# Reading a nanobody interface on the trp repressor, swap by swap

The target is the trp operon repressor from Kistimonas, a member of a family that shuts down tryptophan genes when tryptophan is plentiful. The binder is a nanobody. Every structure and every binding outcome below was computed; nothing was measured.

Target, trp operon repressor: MFINLIQNATNREAIERLFKLMLTKDEHNAINGRVAIAKALIDGNESQREIATRLGVSIATVTRGSNNLKSMSDDERDFLIQAIQAVHNE

Starting binder, nanobody: EVQLVESGGGLVQAGGSLRLSCAASGSLSSYRLVGWYRQAPGKQRVVVASISSRGVALYSNSVKGRFTISRDNAKNTVYLQMNSLKPEDTAVYYCWLIDKYDDNYWGQGTQVTVSS

Computed backbone of the complex, before any changes:
Amino acid sequence: MFINLIQNATNREAIERLFKLMLTKDEHNAINGRVAIAKALIDGNESQREIATRLGVSIATVTRGSNNLKSMSDDERDFLIQAIQAVHNE
Amino acid sequence: EVQLVESGGGLVQAGGSLRLSCAASGSLSSYRLVGWYRQAPGKQRVVVASISSRGVALYSNSVKGRFTISRDNAKNTVYLQMNSLKPEDTAVYYCWLIDKYDDNYWGQGTQVTVSS
Repeated sequence: MFINLIQNATNREAIERLFKLMLTKDEHNAINGRVAIAKALIDGNESQREIATRLGVSIATVTRGSNNLKSMSDDERDFLIQAIQAVHNE
Repeated sequence: EVQLVESGGGLVQAGGSLRLSCAASGSLSSYRLVGWYRQAPGKQRVVVASISSRGVALYSNSVKGRFTISRDNAKNTVYLQMNSLKPEDTAVYYCWLIDKYDDNYWGQGTQVTVSS
């Protein structure tokens, strides 16, 4: 059901509206936080402590994001890296 | 320690073509993602293209259809074929890769200048 809802959203505004209706504020913030941490770790220009300070999150949260990335297969990590690269240039 | 050396930059007229090369000091087959970033004066460094070890290529929207990335593992070289160049493509182009340990490596950059 959820994936089909996203696929049927015709534009950015429809997706934003759907997420606003379906996610709590905390869930929205948690997802955005996970994406920001993943992007920072992938960029590789900062220590985990520097990432935590810049994003305003605990170092434990950054460490969990790092461990989650390392638990992925190389194909899964490369898919995520390329997906983030596509968003950065959109 | 990985070393990346870019070549093939230069001055070209709009509508022209250039081919960038990046020679890696280690075995390219041991690296996961490889690609190209560019940085125009006063702007952030942004991705141009990347290619995975399985040959999955990604292009930024501004270069899609004009640029082609490839990797030649036998020659330890990554290529960027740039066709239909525009003045907006003027930047320093950096070779980049991620190794199997998720460490990023950057080249020194090569200048590409597209004149109108």

Binder residues are numbered sequentially along the chain, not by an antibody scheme.

## The site

The binder sits on a mostly helical face of the target. One side is charged, with Asp74, Asp75 and Asp78 around Arg77. Next come Ile81, Gln82, Gln85 and Ala86, then a tail at His88, Asn89 and Glu90. Leu41, Ile42 and Asp43 lie alongside.

In the starting model, the binder's Arg32 (CDR1) and Arg54 (CDR2) pair with the target's aspartates, Asp102 (CDR3) pairs with Arg77, and Leu33, Leu58 and Ile98 supply greasy contacts. Ser50 hydrogen-bonds to Gln82 and Gln85.

## Ser50Gly, Arg54Tyr and Leu58Gly

Problem: Three CDR2 residues change. Ser50 hydrogen-bonds to the target's Gln82 and Gln85, Arg54 forms a salt bridge with Asp75, and Leu58 packs against Gln82 and Ala86. Is the mutant predicted to bind more or less avidly than the starting design?

Solution: Less avidly, by prediction, so the starting design remains the working design. The model gives no reliable placement for the new residues. A likely factor is that glycine has no side chain to replace either lost contact, and tyrosine lacks arginine's charge.

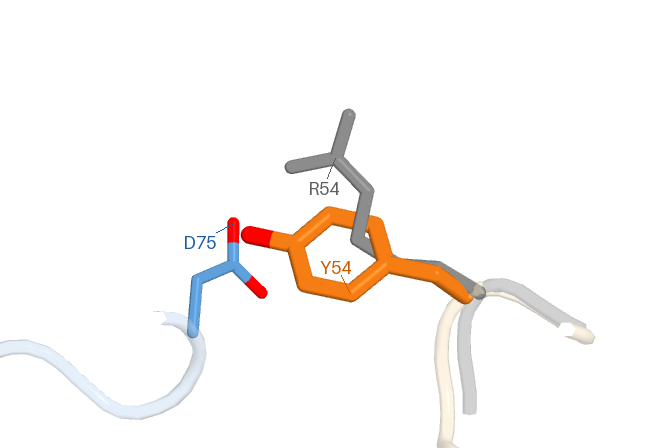
Arg54Tyr near the target's Asp75, with the old side chain in gray, the new one in orange and the target in blue. Each close-up shows one of several predicted models, with close polar atoms joined by dashes; some don't hold up in repeat predictions, and the text doesn't count them.

## Arg54Ile, Leu58Lys and Asp102Thr

Problem: Arg54 and Leu58 change again, now with Asp102 in CDR3, which forms a salt bridge with the target's Arg77. Is this mutant predicted to be affinity-enhancing, affinity-reducing or neutral?

Solution: Affinity-reducing, by prediction; the working design is unchanged. The mutant's contacts can't be read with confidence. Two charged partners become uncharged, which probably costs both salt bridges, though the three swaps can't be separated.

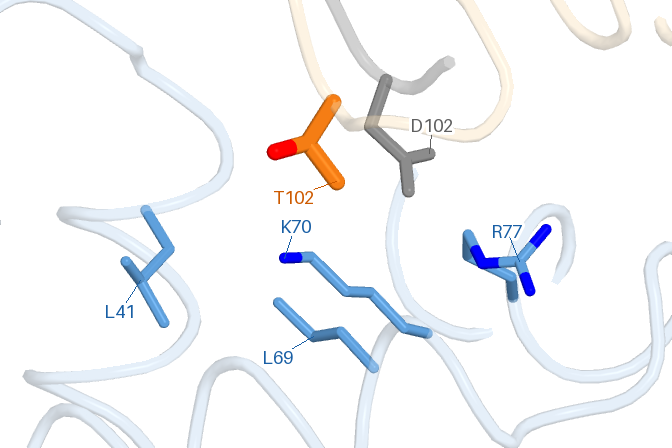
Asp102Thr, with the target's Leu41, Leu69, Lys70 and Arg77.

## Ile51Asn and Asp102Met

Problem: Ile51 (CDR2) only grazes the target's Gln82, while Asp102 holds its salt bridge with Arg77. Does the mutant bind more tightly than the working design, as predicted?

Solution: Yes, tighter binding is predicted, and both swaps carry forward. Asn51 still only grazes Gln82. Met102 gives up the salt bridge but packs on Ile42, Arg77 and Ile81, and elsewhere Arg38 gains a salt bridge with Glu90. Methionine's long, greasy side chain plausibly suits this partly hydrophobic patch.

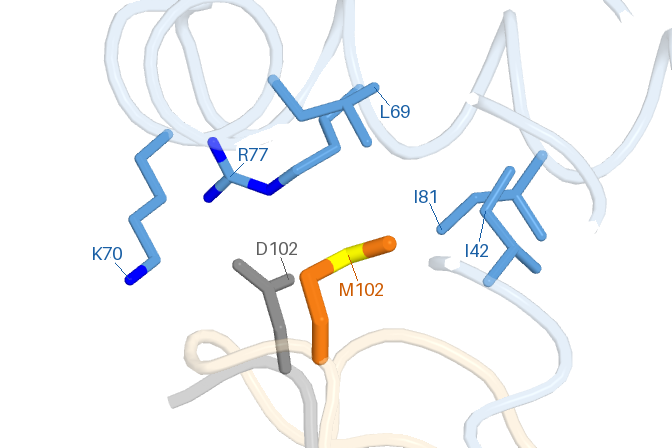
Asp102Met, with the target's Ile42, Leu69, Lys70, Arg77 and Ile81.

## Ser50Asn and Ser53Gly

Problem: Ser50 hydrogen-bonds to the target's Gln82 and Gln85; its CDR2 neighbor Ser53 merely brushes Asp78. Is predicted binding lost with these swaps?

Solution: Yes, predicted binding falls sharply, and the working design stays put. No dependable contacts emerge for either new residue. Asparagine is polar too, so its greater bulk may be the trouble at position 50, but Ser53Gly could also contribute.

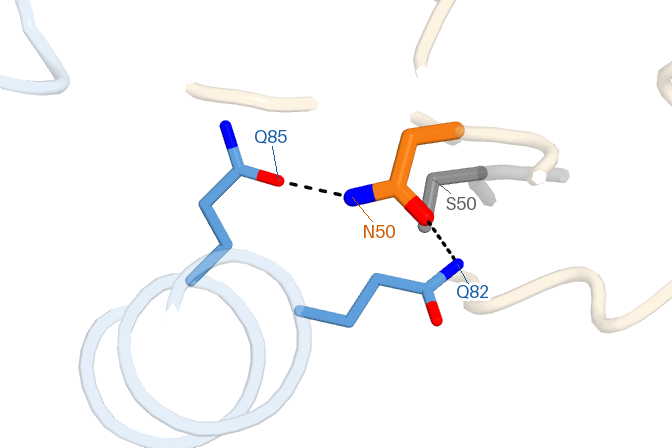
Ser50Asn, with the target's Gln82 and Gln85.

## Arg32Lys and Leu33Phe

Problem: In CDR1, Arg32 forms salt bridges with the target's Asp74, Asp75 and Asp78, and Leu33 packs on Ile81 and Gln82. Is the mutant predicted to bind more avidly, less avidly or equally?

Solution: About equally, by prediction, so neither swap is adopted. Lys32 loses steady contact with the target, while Phe33 keeps Leu33's contacts and adds Asp78. Ser53 also gains hydrogen bonds to Asp78. These gains may offset the lost charge pairing.

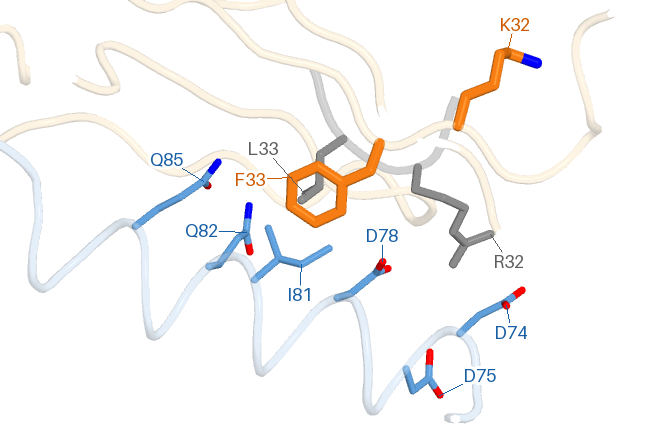
Arg32Lys and Leu33Phe, with target residues including Asp74, Asp75, Asp78, Ile81 and Gln82.

## Arg54Ala and Met102Phe

Problem: Arg54 pairs with the target's Asp75, and Met102 packs on Ile42, Arg77 and Ile81. How would you categorize this mutant's predicted effect on affinity?

Solution: Strongly affinity-reducing, by prediction; neither swap is kept. The new contacts are unresolved. Alanine can't replace arginine's charge, and phenylalanine, though hydrophobic, is rigid where methionine is flexible. Either could matter.

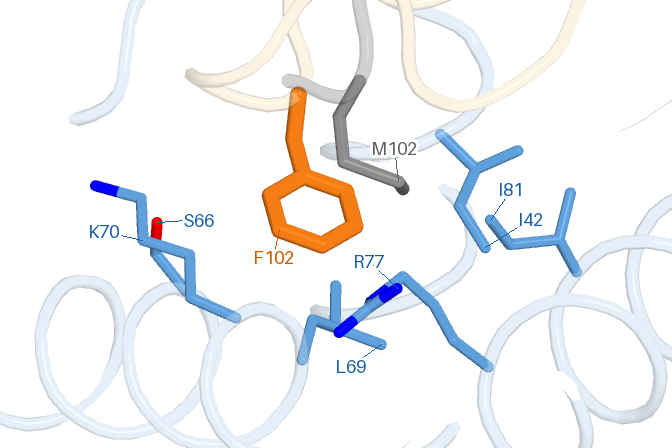
Met102Phe, with target residues including Ile42, Leu69, Arg77 and Ile81.

## Leu58Val, Tyr59Asp and Lys100Arg

Problem: Leu58 packs on the target's Gln82, Gln85 and Ala86. Its neighbor Tyr59 has no steady contact, and Lys100 in CDR3 just skims Arg77. Does this mutant outbind the working design in the prediction?

Solution: No, weaker binding is predicted, and the working design is retained. With no trustworthy view of the new contacts, the model can't say which swap is responsible.

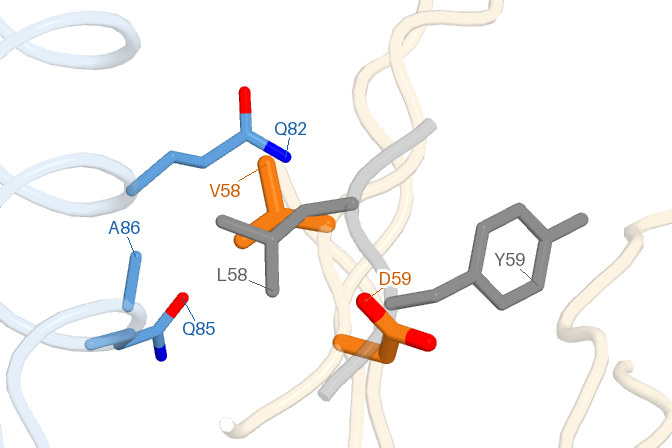
Leu58Val and Tyr59Asp, with the target's Gln82, Gln85 and Ala86.

## Ser50Asp and Asn51Asp

Problem: Ser50 hydrogen-bonds to the target's Gln82 and Gln85, while Asn51 only touches the edge of Gln82. Does predicted binding survive two new aspartates?

Solution: No, a large loss is predicted, and nothing carries forward. The mutant's interface is too uncertain to read. Two adjacent negative charges facing uncharged glutamines, on a surface rich in acids, are a plausible cause.

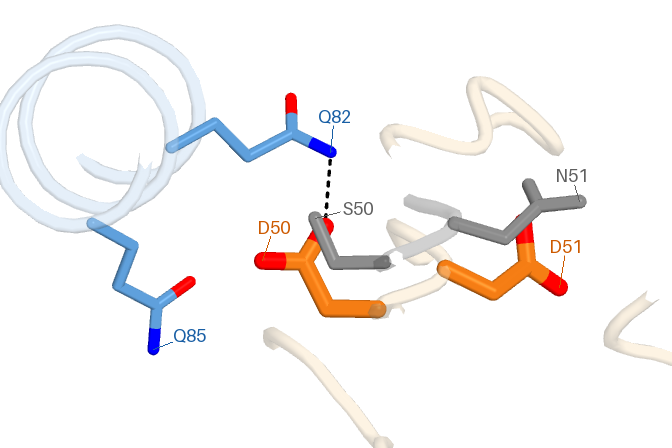
Ser50Asp and Asn51Asp, with the target's Gln82 and Gln85.

## Leu58Val, Lys100Arg and Asp103Asn

Problem: Leu58 packs on the target's Gln82, Gln85 and Ala86, Lys100 skims Arg77, and Asp103 (CDR3) has no steady contact. Is the mutant predicted to bind more or less avidly?

Solution: More avidly, by prediction, and all three swaps join the working design. Val58 still packs on Gln82 and Ala86, Arg100 forms a salt bridge with Asp74, and Tyr37 reaches Asp43. Asn103 remains without steady contact. The new charge pairing may help. Because Leu58Val and Lys100Arg did poorly alongside Tyr59Asp, suspicion for that earlier loss shifts toward Asp59, unless Asp103Asn is what rescues the set.

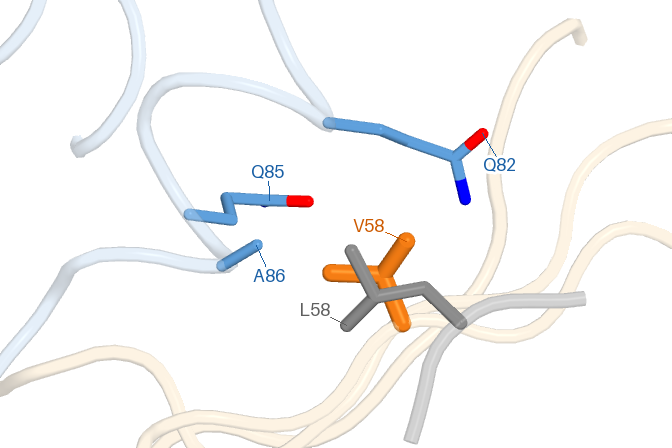
Leu58Val, with the target's Gln82, Gln85 and Ala86.

## Val56Pro and Tyr59Asp

Problem: In CDR2, Val56 makes a backbone hydrogen bond to the target's Gln82, and Tyr59 lightly touches Gln85 and Ala86. Is the pair predicted to enhance, reduce or leave affinity alone?

Solution: It reduces predicted affinity greatly, so the working design stands. Pro56 keeps the backbone hydrogen bond, but Arg38 loses its salt bridge with Glu90 and Asn61 its backbone pairing with His88. Those losses fit the decline without showing which swap caused them.

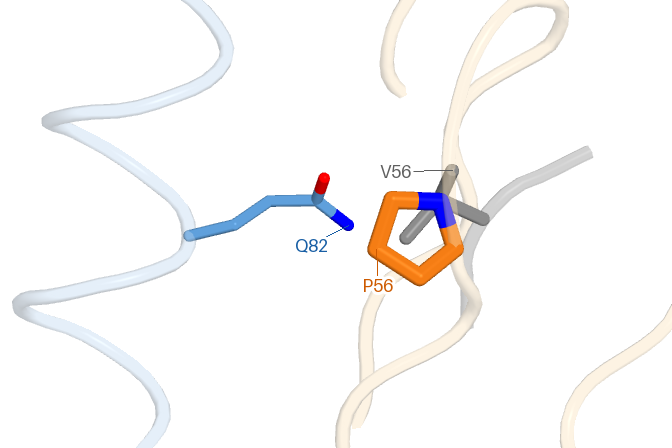
Val56Pro beside the target's Gln82.

## Ser53Arg and Val56Pro

Problem: Ser53 has no steady target contact; Val56 again offers its backbone hydrogen bond to Gln82. Is tighter binding predicted?

Solution: No, much weaker binding is predicted, and both swaps are dropped. The model doesn't settle on contacts for them, so the cause stays open. Proline's restricted backbone is one candidate.

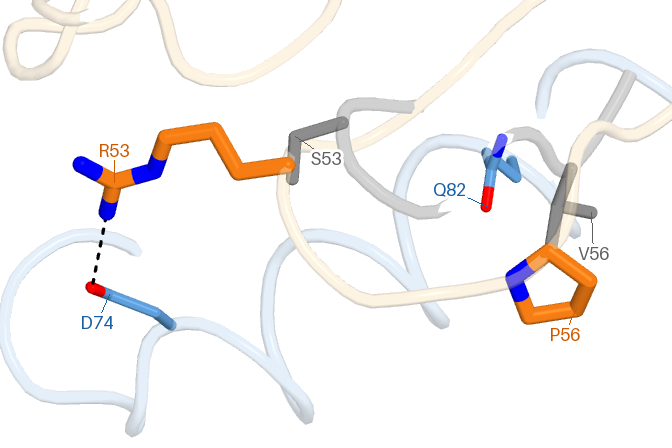
Ser53Arg and Val56Pro, with the target's Asp74 and Gln82.

## Ser50Thr, Ser52Asn and Ala57Leu

Problem: Ser50 hydrogen-bonds to the target's Gln82 and Gln85, while Ser52 and Ala57, also in CDR2, each graze Gln82. Is predicted binding preserved?

Solution: No, it drops heavily in the prediction, and the working design holds. No firm contacts can be assigned. All three side chains grow, so crowding near Gln82 is a reasonable guess, even though threonine keeps serine's hydroxyl.

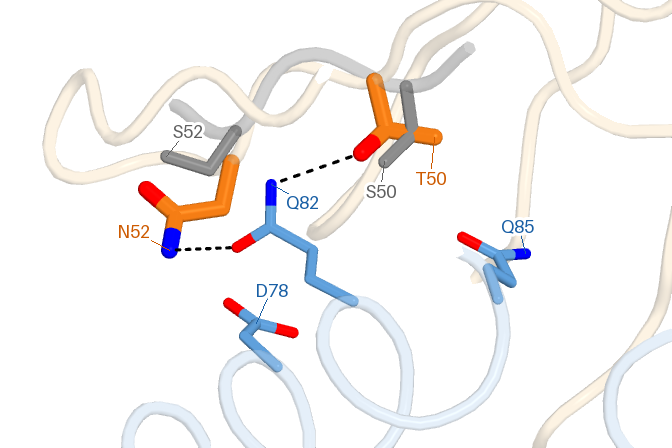
Ser50Thr and Ser52Asn, with the target's Asp78, Gln82 and Gln85.

## Ser53Arg and Tyr59Asp

Problem: Ser53 makes no steady contact, and Tyr59 lightly touches the target's Gln85 and Ala86. Would you expect the model to favor this mutant or the working design?

Solution: The working design, clearly: the mutant is predicted to bind far less avidly. Its contacts are unclear, and the slight roles of the old residues don't explain so large a loss.

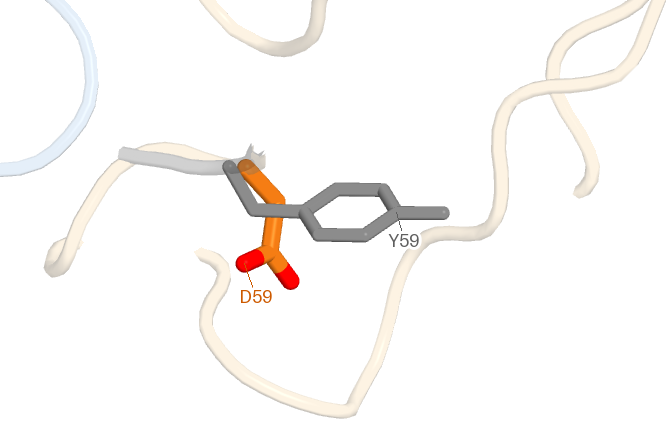
Tyr59Asp, placed on the earlier design's modelled position, with no target residue close enough to be drawn.

## Arg54Ser and Tyr59Asp

Problem: Arg54 holds a salt bridge with the target's Asp75, and Tyr59 brushes Gln85 and Ala86. Affinity-enhancing, affinity-reducing or neutral, by prediction?

Solution: Markedly affinity-reducing, by prediction, so neither swap is kept. Ser54 scarcely meets Asp75 and Asp59 has no steady contact. Tyr37 also loses Asp43, and Arg38 loses Glu90. Removing arginine's charge probably contributes, but Asp59 isn't cleared.

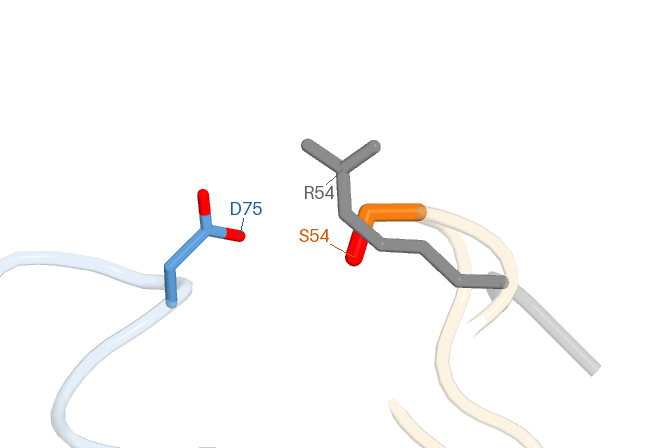
Arg54Ser beside the target's Asp75.

## Asn51Ile and Ser52Gln

Problem: Neighbors Asn51 and Ser52 in CDR2 both just graze the target's Gln82. The first swap restores the starting residue. Does the mutant bind more tightly in the prediction?

Solution: Yes, tighter binding is predicted, and both swaps enter the working design. Ile51 still only grazes Gln82, whereas Gln52 packs on Asp78 and Gln82 and hydrogen-bonds to Gln82. Arg100 loses its salt bridge with Asp74. Glutamine's longer polar side chain likely accounts for the added contacts at position 52.

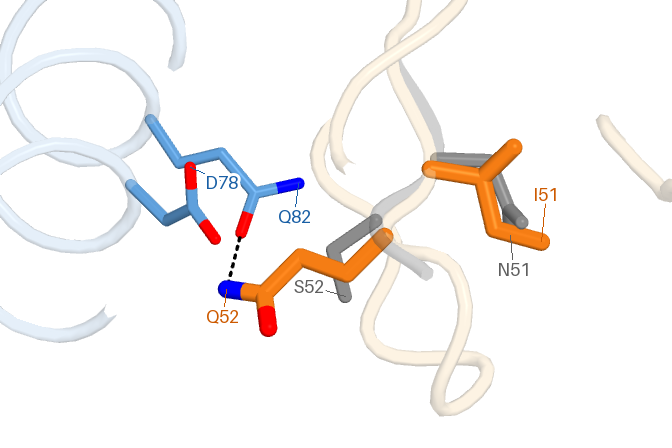
Asn51Ile and Ser52Gln, with the target's Asp78 and Gln82.

## Arg32Lys and Ser50His

Problem: Arg32 forms salt bridges with the target's Asp75 and Asp78. Ser50 hydrogen-bonds to Gln82 and Gln85. Is predicted binding lost when both change?

Solution: Yes, much of it, by prediction, and the working design remains. The new contacts are undefined. Arg32Lys was tolerated beside Leu33Phe, so the bulkier histidine is the likelier problem, though not a proven one.

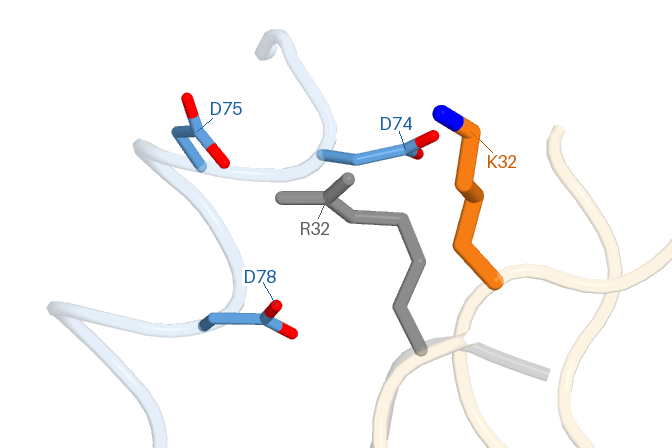
Arg32Lys, with the target's Asp74, Asp75 and Asp78.

## Leu33Val, Ile51Pro and Ile98Tyr

Problem: Leu33 packs on the target's Ile81 and Gln82, Ile98 (CDR3) packs on Ile81, and Ile51 grazes Gln82. Is the mutant predicted to bind more or less avidly?

Solution: Far less avidly, by prediction; all three swaps are set aside. The mutant's arrangement is unresolved. Valine's smaller size may weaken packing near Ile81, but proline or tyrosine could be equally to blame.

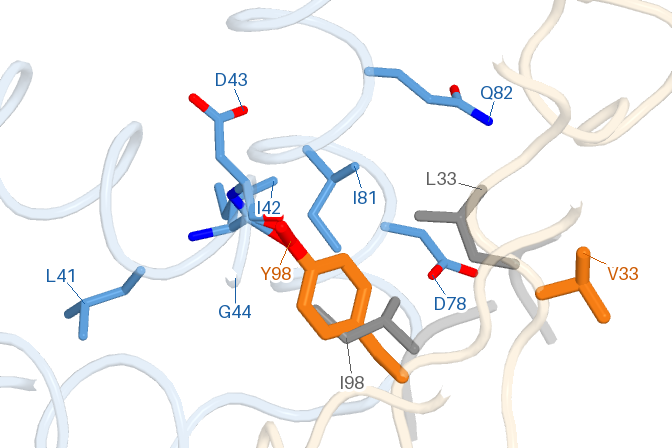
Leu33Val and Ile98Tyr, with target residues including Ile42, Asp78, Ile81 and Gln82.

## Tyr59Val and Arg100Lys

Problem: Tyr59 brushes the target's Gln85 and Ala86, and Arg100 now sits near the like-charged Arg77. How should this mutant's predicted effect be categorized?

Solution: Affinity-neutral, or nearly so, by prediction, and the working design isn't changed. Val59 still grazes Ala86, and Lys100 lightly touches Lys70, Asp74 and Arg77. Arg32 gains a salt bridge with Asp74 while Ile98 loses Ile81, so gains and losses may cancel.

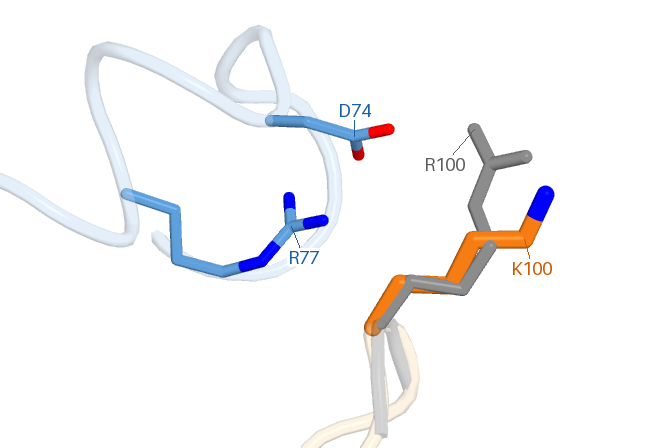
Arg100Lys, with the target's Asp74 and Arg77.

## The final design

The best design is the one that gained Ile51 and Gln52. Compared with the start, it carries Ser52Gln, Leu58Val, Lys100Arg, Asp102Met and Asp103Asn. It is predicted to bind far better than the start, and its modelled interface carries moderate confidence.

Final binder: EVQLVESGGGLVQAGGSLRLSCAASGSLSSYRLVGWYRQAPGKQRVVVASIQSRGVAVYSNSVKGRFTISRDNAKNTVYLQMNSLKPEDTAVYYCWLIDRYMNNYWGQGTQVTVSS

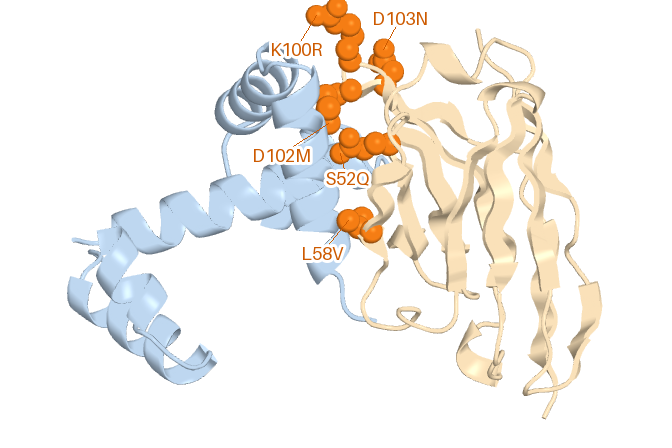
The whole final complex, with the target in pale blue, the binder in pale orange and the side chains that differ from the start as orange spheres.

## What this target wants from a binder

The predictions favor a small polar residue at position 50, facing Gln82 and Gln85: glycine, asparagine, aspartate, threonine and histidine all appeared only in weaker mutants, always with companions. At 52, glutamine is favored for its reach to Gln82 and Asp78.

Keep a positive charge at 54 for Asp75; tyrosine, isoleucine, alanine and serine all came with losses. At 32, arginine pairs with the aspartates, but lysine was tolerated once. At 100, arginine and lysine look interchangeable.

For greasy contacts, the predictions favor flexible methionine at 102 over aspartate, and leucine or valine at 58 over glycine or lysine. Leucine at 33 and isoleucine at 98 serve the Ile81 patch, and phenylalanine at 33 also seems acceptable.

Be wary of aspartate at 59: every mutant carrying it was predicted weaker, while valine there was neutral, so the aromatic ring seems dispensable and the negative charge suspect. Proline at 56 and changes at Ser53 also came only with losses, for reasons the contacts leave unclear. Since swaps were always made together, treat each of these as a lead rather than a rule.